# Supplementary Note: Single-Residue Substitutions in a Minibinder Against a Ribbon-Helix-Helix Antitoxin Protein

The target was the antitoxin component of a toxin-antitoxin system, a ribbon-helix-helix domain protein from Prevotellaceae; the sequence shown may be one domain of it.

Target sequence: MSIEEYRKQILSSLLAKTNSKGEPRFDESFAKELLDQLSDEELEDGILFNTPEDVAETLSEIGTL

Starting binder, a minibinder of 84 residues: SSLYLEFNDDGNDSDAERLYRLALEFVDFMADHARRKGMSDDEIVDYIRWVLKVIMKRFGLPVSDEDIEEVVDVIAEVIKELLQ

Structure prediction before any mutation:
Amino acid sequence: MSIEEYRKQILSSLLAKTNSKGEPRFDESFAKELLDQLSDEELEDGILFNTPEDVAETLSEIGTL
Amino acid sequence: SSLYLEFNDDGNDSDAERLYRLALEFVDFMADHARRKGMSDDEIVDYIRWVLKVIMKRFGLPVSDEDIEEVVDVIAEVIKELLQ
């Protein structure tokens, strides 16, 4: 999987997340901002530990600290 | 533990102290992930380091590599306790 496709799957997972009311947790601009804070190298370092969904969960948890 | 950066409750926590406090709020998430992936002790250390770097990026915490390793060591002990 290319890093560009990995990022697309992470973003898709972030945009699919909802709050307890079923509303999107993140608009697209904010989700892109969370993801863009990580370099390609940082994402590649995390590939051993994470699927795209795992990265999205991590960013979601950290974004709401 | 030989973590010399003070974890105190005054209003002027160091960046390393803030990183540690944020990581503590995240330990249950990290422990659950480590369990699901079946991580070894060495993999848990590497995973925590990765998560800490993500936290540092999100909150703009320029923590030195030396202080990062001290936080990793403390958090790894907490996670190992949770996994027992």
């Amino acid at each position: 999987m290319s890093i560009e496709e990995y990022r697309k799957q992470i973003l898709s997972s972030l945009l699919a997340k909802t709050n307890s009311k079923g509303e999107p947790r993140f608009d697209e601009s904010f989700a892109k901002e969370l993801l863009d804070q990580l370099s390609d190298e940082e994402l590649e370092d995390g590939i051993l530990f994470n699927t795209p969904e795992d990265v999205a969960e991590t960013l979601s948890e950290i974004g709401t600290l | 533990s030989s973590l010399y950066l003070e974890f105190n409750d005054d209003g002027n926590d160091s960046d390393a102290e803030r990183l540690y406090r944020l990581a503590l709020e995240f330990v249950d998430f990290m422990a659950d992930h480590a369990r699901r992936k079946g991580m070894s002790d060495d993999e848990i250390v590497d995973y925590i380091r990765w998560v800490l770097k993500v936290i540092m990026k999100r909150f703009g915490l320029p923590v030195s590599d030396e202080d990062i390793e001290e936080v990793v060591d403390v958090i790894a002990e907490v996670i190992k306790e949770l996994l027992q």

Structures and outcomes alike are a prediction model's view of the interface, not laboratory measurements.

## 1. Y47S

Our calculations indicated that Y47S was neutral toward complex formation with the target, so the starting design remained the current lead. Y47, on the binder's second helix, packed against the target's F49. Serine made only slight contact there. Binder W50 moved onto F49 and V55, while H33 lost its hydrogen bonds to N50 and to the backbone of F49. The new tryptophan contacts may have offset the loss of the tyrosine ring.

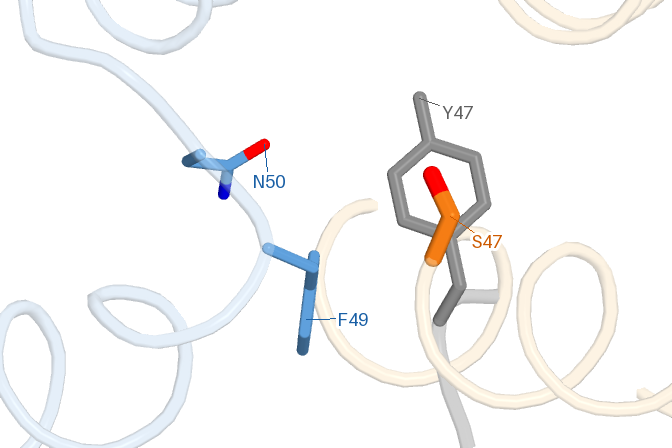
Close-up of Y47S, with the old side chain in gray, the new one in orange and target residues F49 and N50 in blue. Here and below, any dashes link polar atoms that lie close in one sampled model; the text counts only contacts that most of the models share.

## 2. K57L

Of the current lead and the K57L mutant, the predicted better binder of the target was the current lead, which was retained. K57, on helix 2, packed on the target's E42 and formed a salt bridge with it. Leucine still touched E42 but could not pair with its charge, and binder R58 also lost its packing on L34. The missing salt bridge probably accounted for at least part of the decline.

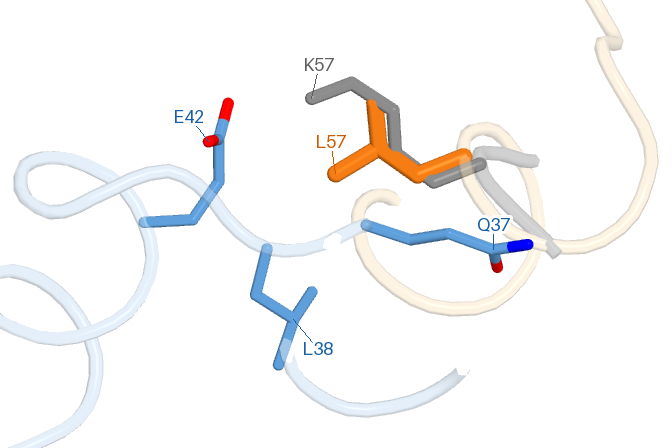
Close-up of K57L with target residues Q37, L38 and E42.

## 3. D46L

The binder with D46L was predicted to be a weaker hit than the current lead, and the substitution was dropped. D46, on helix 2, packed on the target's F49, and leucine did the same. Binder E43 gained a contact with F49 as well. On contacts alone the mutant should have held its ground, so they do not explain the result.

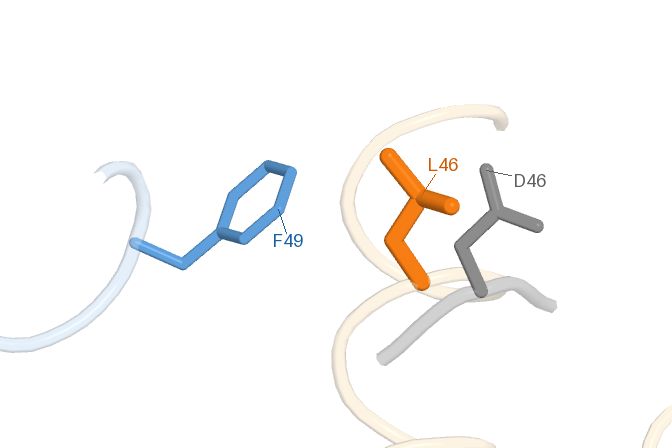
Close-up of D46L with target residue F49.

## 4. Y47W

Our calculations indicated that Y47W favored complex formation with the target, and the mutant became the current lead. Tyrosine at this helix 2 position had packed on the target's F49. Tryptophan kept that contact and added a hydrogen bond to N50. Nearby, W50 also packed on F49, and H33 and R36 both engaged E57, through a hydrogen bond and a salt bridge respectively. In exchange, H33 gave up its bonds at F49 and N50, and F26 lost its contact with E61. The larger aromatic side chain, able to pack and hydrogen-bond at once, plausibly suited this patch better.

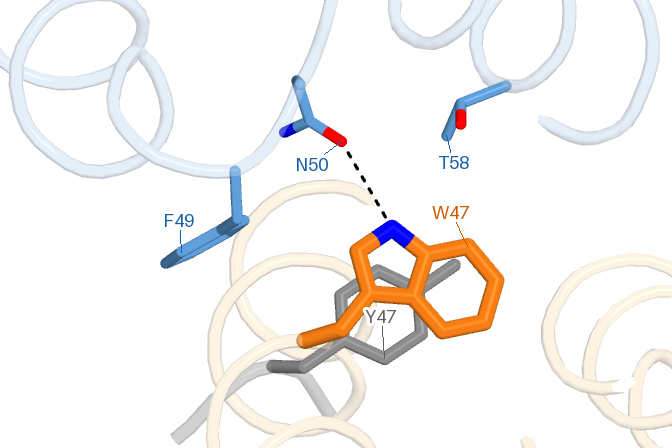
Close-up of Y47W with target residues F49, N50 and T58.

## 5. E25Q

Of the current lead and the E25Q mutant, neither was the predicted better binder of the target, and the lead stayed as it was. E25, on helix 1, had no steady contact with the target. Glutamine removed the negative charge and made only a faint contact with the target's L65. With so little interaction before or after, a neutral result was unsurprising.

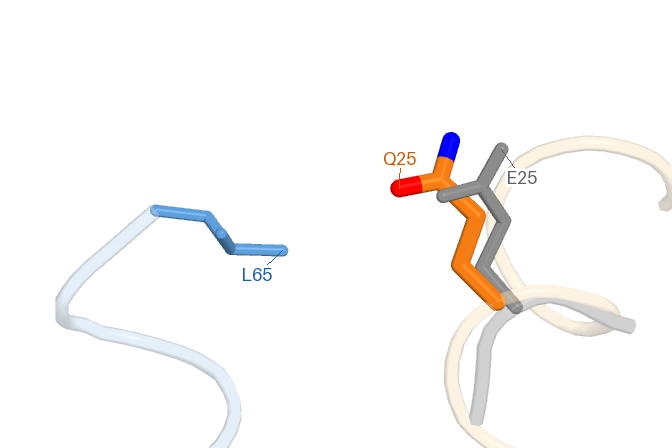
Close-up of E25Q with target residue L65.

## 6. R58L

The binder with R58L was predicted to be a comparable hit to the current lead, so it was not carried forward. In the lead, the side chain of R58, on helix 2, packed on the target's I62 and G63 and hydrogen-bonded to the backbone of G63 and L65. Leucine lost those bonds but packed on L34, Q37 and I62. K57 gained packing on Q37, L38 and E42, while V54 lost its contact with I62. Nonpolar packing may have compensated for the lost hydrogen bonds in this background.

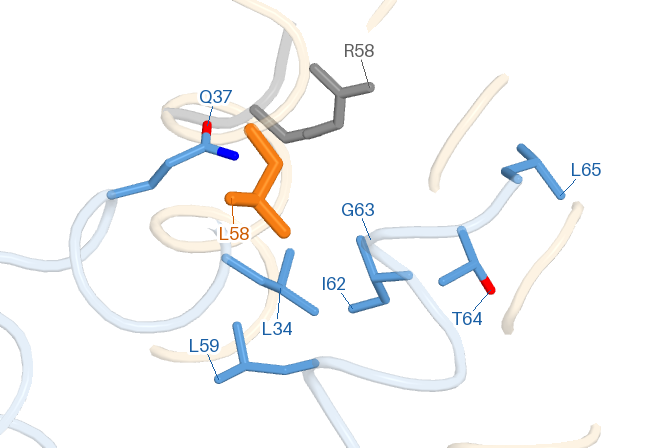
Close-up of R58L with target residues L34, Q37, L59, I62, G63, T64 and L65.

## 7. I55L

Our calculations indicated that I55L disfavored complex formation with the target, and the current lead was kept. I55, on helix 2, packed on the target's I62, and leucine preserved that contact. Its neighbors did not fare as well: V54 and R58 both lost their packing on I62, although K57 gained a contact with E42. Leucine is as greasy as isoleucine and equal in size but differently branched, so side-chain shape may have mattered here.

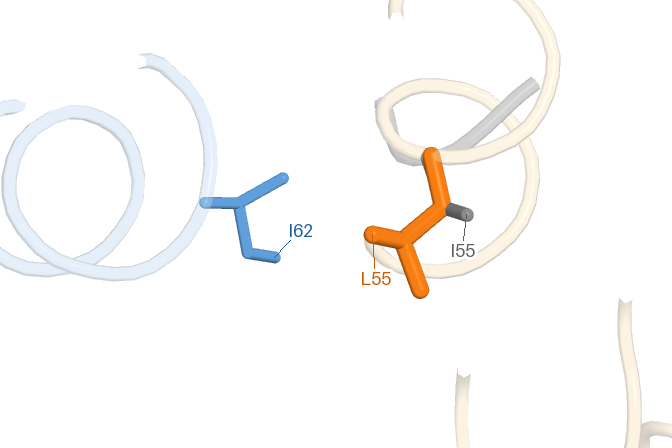
Close-up of I55L with target residue I62.

## 8. D13E

Of the current lead and the D13E mutant, neither was predicted to bind the target better, and the lead was unchanged. D13 sat in a binder loop without steady target contact, and glutamate made none either. The substitution kept the negative charge and lengthened the side chain slightly, away from any interaction that it might have altered.

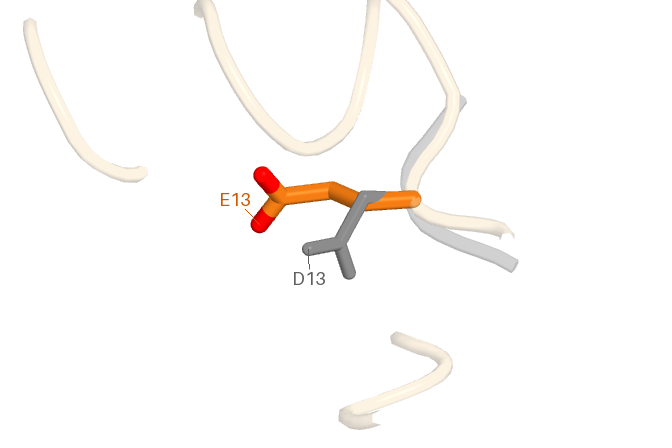
Close-up of D13E, with no target residue close enough to be drawn.

## 9. F29M

The binder with F29M was predicted to be a far weaker hit than the current lead, and F29 was retained. On helix 1, F29 packed on the target's E57, T58 and E61. Methionine held T58 and E61 but lost E57. The change was also felt nearby: H33 and R36 no longer engaged E57, and W47 lost its hydrogen bond to N50. F26 regained E61, evidently without making up the difference. Loss of the aromatic ring was a likely contributor.

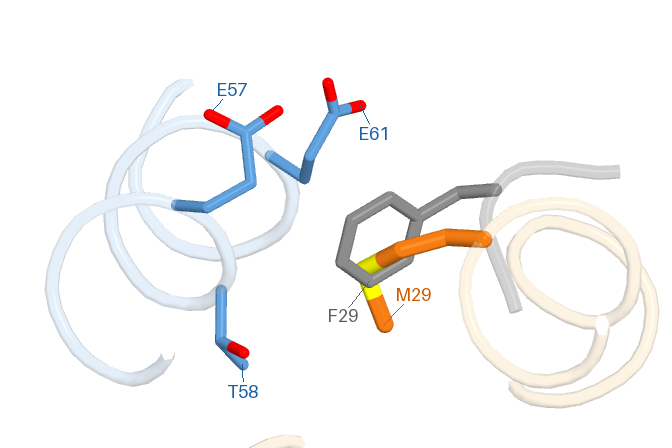
Close-up of F29M with target residues E57, T58 and E61.

## 10. F29I

Our calculations indicated that F29I strongly disfavored complex formation with the target, leaving the current lead in place. Where F29 had packed on the target's E57, T58 and E61, isoleucine reached only E61. H33 lost its hydrogen bond to E57, W50 its packing on N50, and R58 its hydrogen bond to the backbone of L65. New contacts from F26 to E61 and K57 to E42 did not rescue the prediction. Isoleucine is smaller than phenylalanine and has no ring, which would fit the reduced packing.

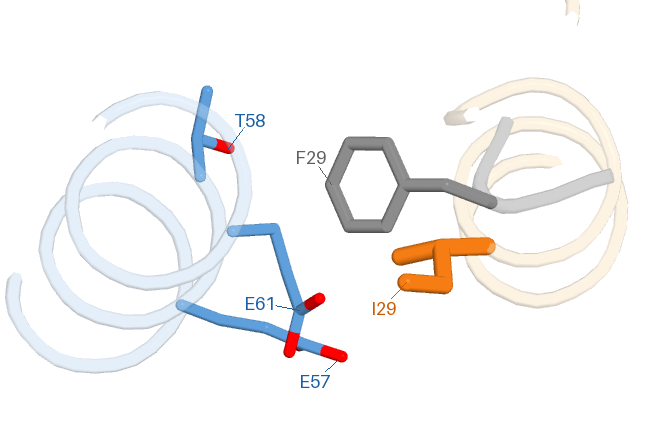
Close-up of F29I with target residues E57, T58 and E61.

## 11. F26Q

Of the current lead and the F26Q mutant, the predicted better binder of the target was the mutant, which became the new lead. F26, on helix 1, packed on the target's I62 and L65. Glutamine kept I62 and let go of L65, while V54 on helix 2 gained a contact with T58. A polar side chain evidently could be accommodated here, but these modest changes do not clearly explain the improvement.

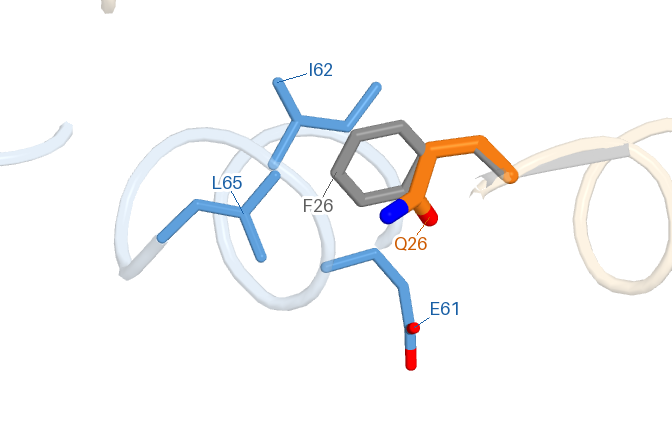
Close-up of F26Q with target residues E61, I62 and L65.

## 12. F59Y

The binder with F59Y was predicted to be a far weaker hit than the current lead, and the substitution was rejected. F59, on helix 2, packed on the target's L65. Tyrosine lost that contact and only grazed I62. R58 gained packing and a hydrogen bond at Q37 but lost its bond to the backbone of L65, and V54 lost T58. The added hydroxyl makes tyrosine more polar than phenylalanine, perhaps a poor match for greasy L65.

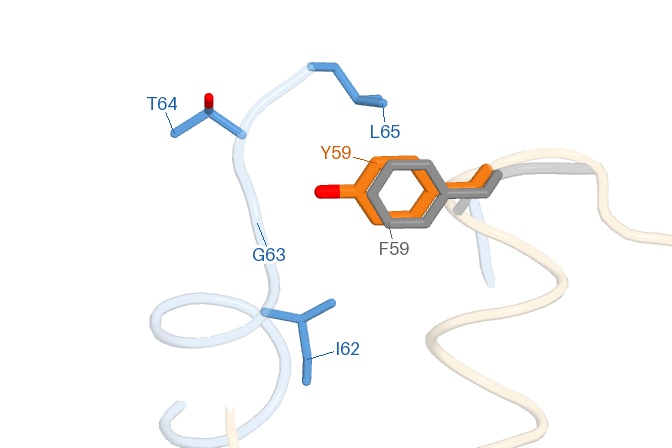
Close-up of F59Y with target residues I62, G63, T64 and L65.

## 13. H33F

Our calculations indicated that H33F was neutral toward complex formation with the target, so H33 stayed in the current lead. This helix 1 histidine packed on the target's D54 and hydrogen-bonded to E57. Phenylalanine packed on both residues but could not form the hydrogen bond, and F29 lost its contact with T58. Added packing at E57 may have balanced what was lost.

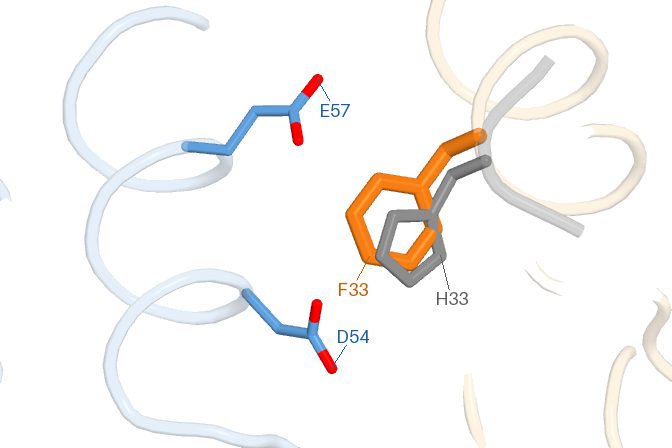
Close-up of H33F with target residues D54 and E57.

## 14. F59H

Of the current lead and the F59H mutant, the predicted better binder of the target was the current lead, by a wide margin, and it was kept. F59 packed on the target's L65, whereas histidine made no steady contact with the target at all. V54 also lost T58, and a new contact between F29 and I62 did not compensate. Histidine is aromatic but more polar than phenylalanine, so a ring alone was apparently insufficient beside L65.

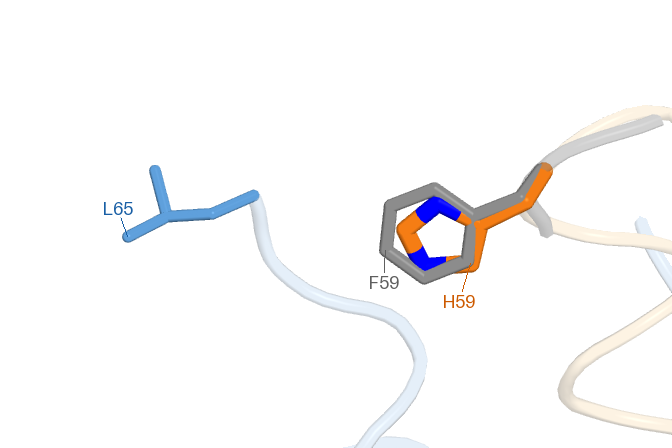
Close-up of F59H with target residue L65.

## 15. W47Y

The binder with W47Y was predicted to be a weaker hit than the current lead, so W47 was retained. Tryptophan packed on the target's F49 and hydrogen-bonded to N50; tyrosine made only marginal contact with either. H33 also lost its hydrogen bond to E57. K53 formed a new salt bridge with D45, but the prediction still fell. The smaller ring probably filled this patch less well.

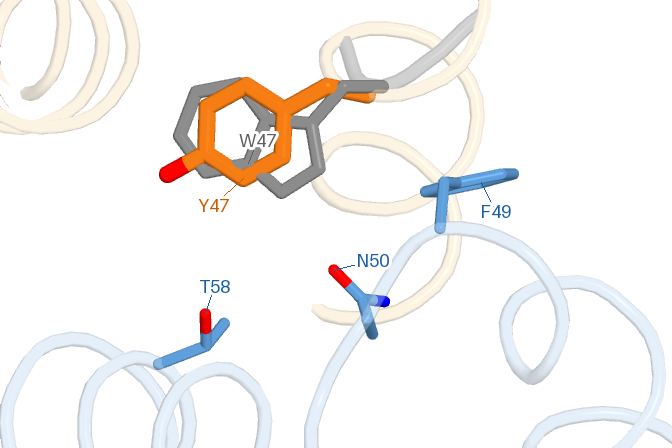
Close-up of W47Y with target residues F49, N50 and T58.

## 16. R58L

Our calculations indicated that R58L, now tested alongside Q26, disfavored complex formation with the target, and the current lead was unchanged. R58 had packed on the target's G63 and hydrogen-bonded to the backbone of G63 and L65. Leucine instead packed on L34, Q37 and I62, as it had before F26Q was adopted. This time, however, H33 lost its bond to E57, W47 its bond to N50, and V54 its contact with T58. Those wider losses may explain why a previously neutral substitution became unfavorable.

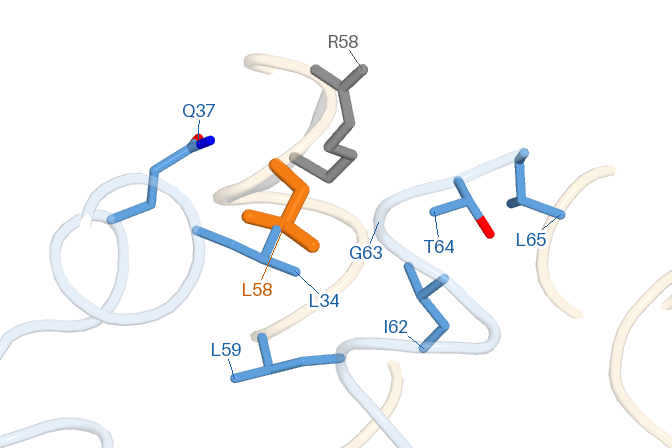
Close-up of R58L in the later lead with target residues L34, Q37, L59, I62, G63, T64 and L65.

## 17. F29L

Of the current lead and the F29L mutant, the predicted better binder of the target was again clearly the current lead, which went forward. Leucine kept F29's packing on the target's E61 but lost E57 and T58. H33 and W47 lost their hydrogen bonds to E57 and N50, and W50 no longer packed on N50. As a smaller side chain without a ring, leucine probably could not replace phenylalanine's broad contact.

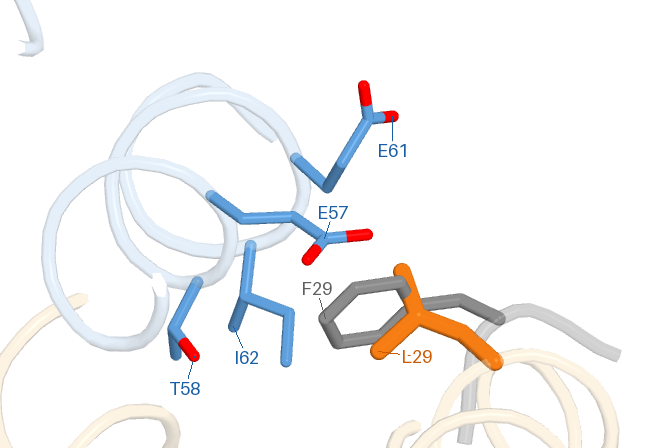
Close-up of F29L with target residues E57, T58, E61 and I62.

## 18. I55Y

The binder with I55Y was predicted to be a far weaker hit than the current lead, and I55 was kept. Tyrosine still packed on the target's I62, but Q26 lost its contact with I62, and F29 and V54 both lost T58. R58 gained packing on Q37. Tyrosine is much bulkier than isoleucine and may have disturbed the neighboring contacts.

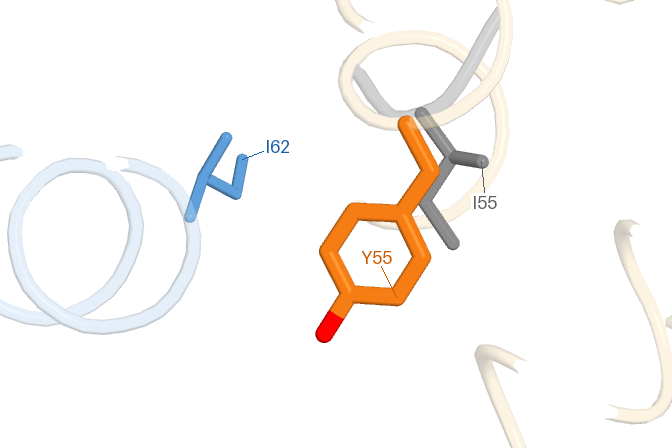
Close-up of I55Y with target residue I62.

## 19. L5V

Our calculations indicated that L5V was neutral toward complex formation with the target, and the current lead stood. L5 lay in a binder loop without steady target contact, and valine made none either. Trimming one greasy side chain to a slightly smaller one left the predicted interface without a direct change at this position.

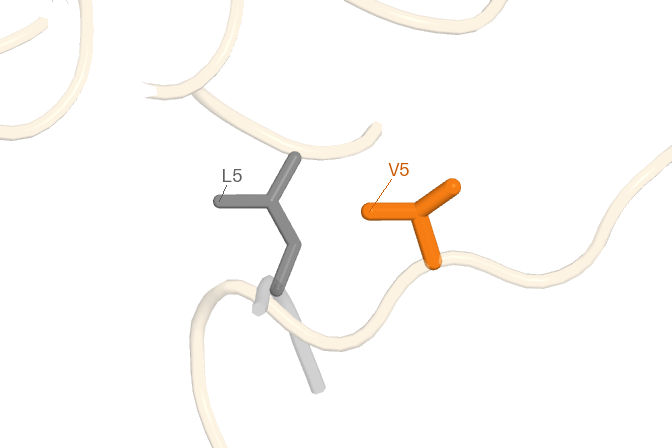
Close-up of L5V, with the old binder laid onto the new pose and no target residue close enough to be drawn.

## Final design

The overall best design was the starting binder with Y47W + F26Q, predicted to be far better than the start.

Final binder sequence: SSLYLEFNDDGNDSDAERLYRLALEQVDFMADHARRKGMSDDEIVDWIRWVLKVIMKRFGLPVSDEDIEEVVDVIAEVIKELLQ

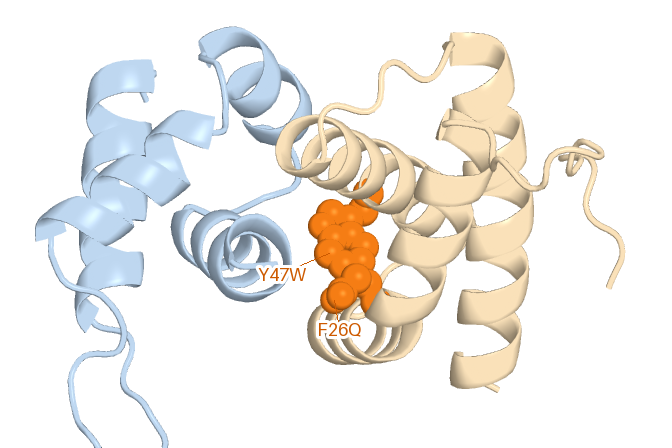
The whole final complex, with the target in pale blue, the binder in pale orange and the side chains that differ from the start as orange spheres.

## What this target wants from a binder

The predictions favored a greasy core flanked by polar and charged contacts. On helix 1, position 29 called for phenylalanine against the target's E57, T58 and E61; methionine, isoleucine and leucine all fell far short. On helix 2, position 59 also called for phenylalanine, here against L65, and the more polar tyrosine and histidine were both strongly disfavored. Position 55 favored isoleucine beside I62: leucine was worse and tyrosine far worse, even though both still touched that residue.

Position 47 favored tryptophan, which packed on F49 and hydrogen-bonded to N50. Tyrosine was the poorer choice in both comparisons, yet serine matched tyrosine in the starting design, so size alone does not settle the matter. Position 26 favored glutamine over phenylalanine, for reasons the contacts leave open.

The target's acidic residues favored positive partners. Lysine at position 57 paired with E42, and leucine there was predicted to be worse. R36 and K37 paired with E57 and D54 in the final model, but neither was varied, nor was W50, which touched many target residues. Arginine at position 58 was the safer choice with Q26 present, although leucine had been neutral earlier. Position 33 tolerated either histidine or phenylalanine, and position 46 favored aspartate over leucine without a clear reason.

The predictions therefore advise against trading the phenylalanines at 29 and 59, adding bulk at 55, or removing the positive charge at 57. Conservative changes at positions 5 and 13, away from the target, offered no predicted gain.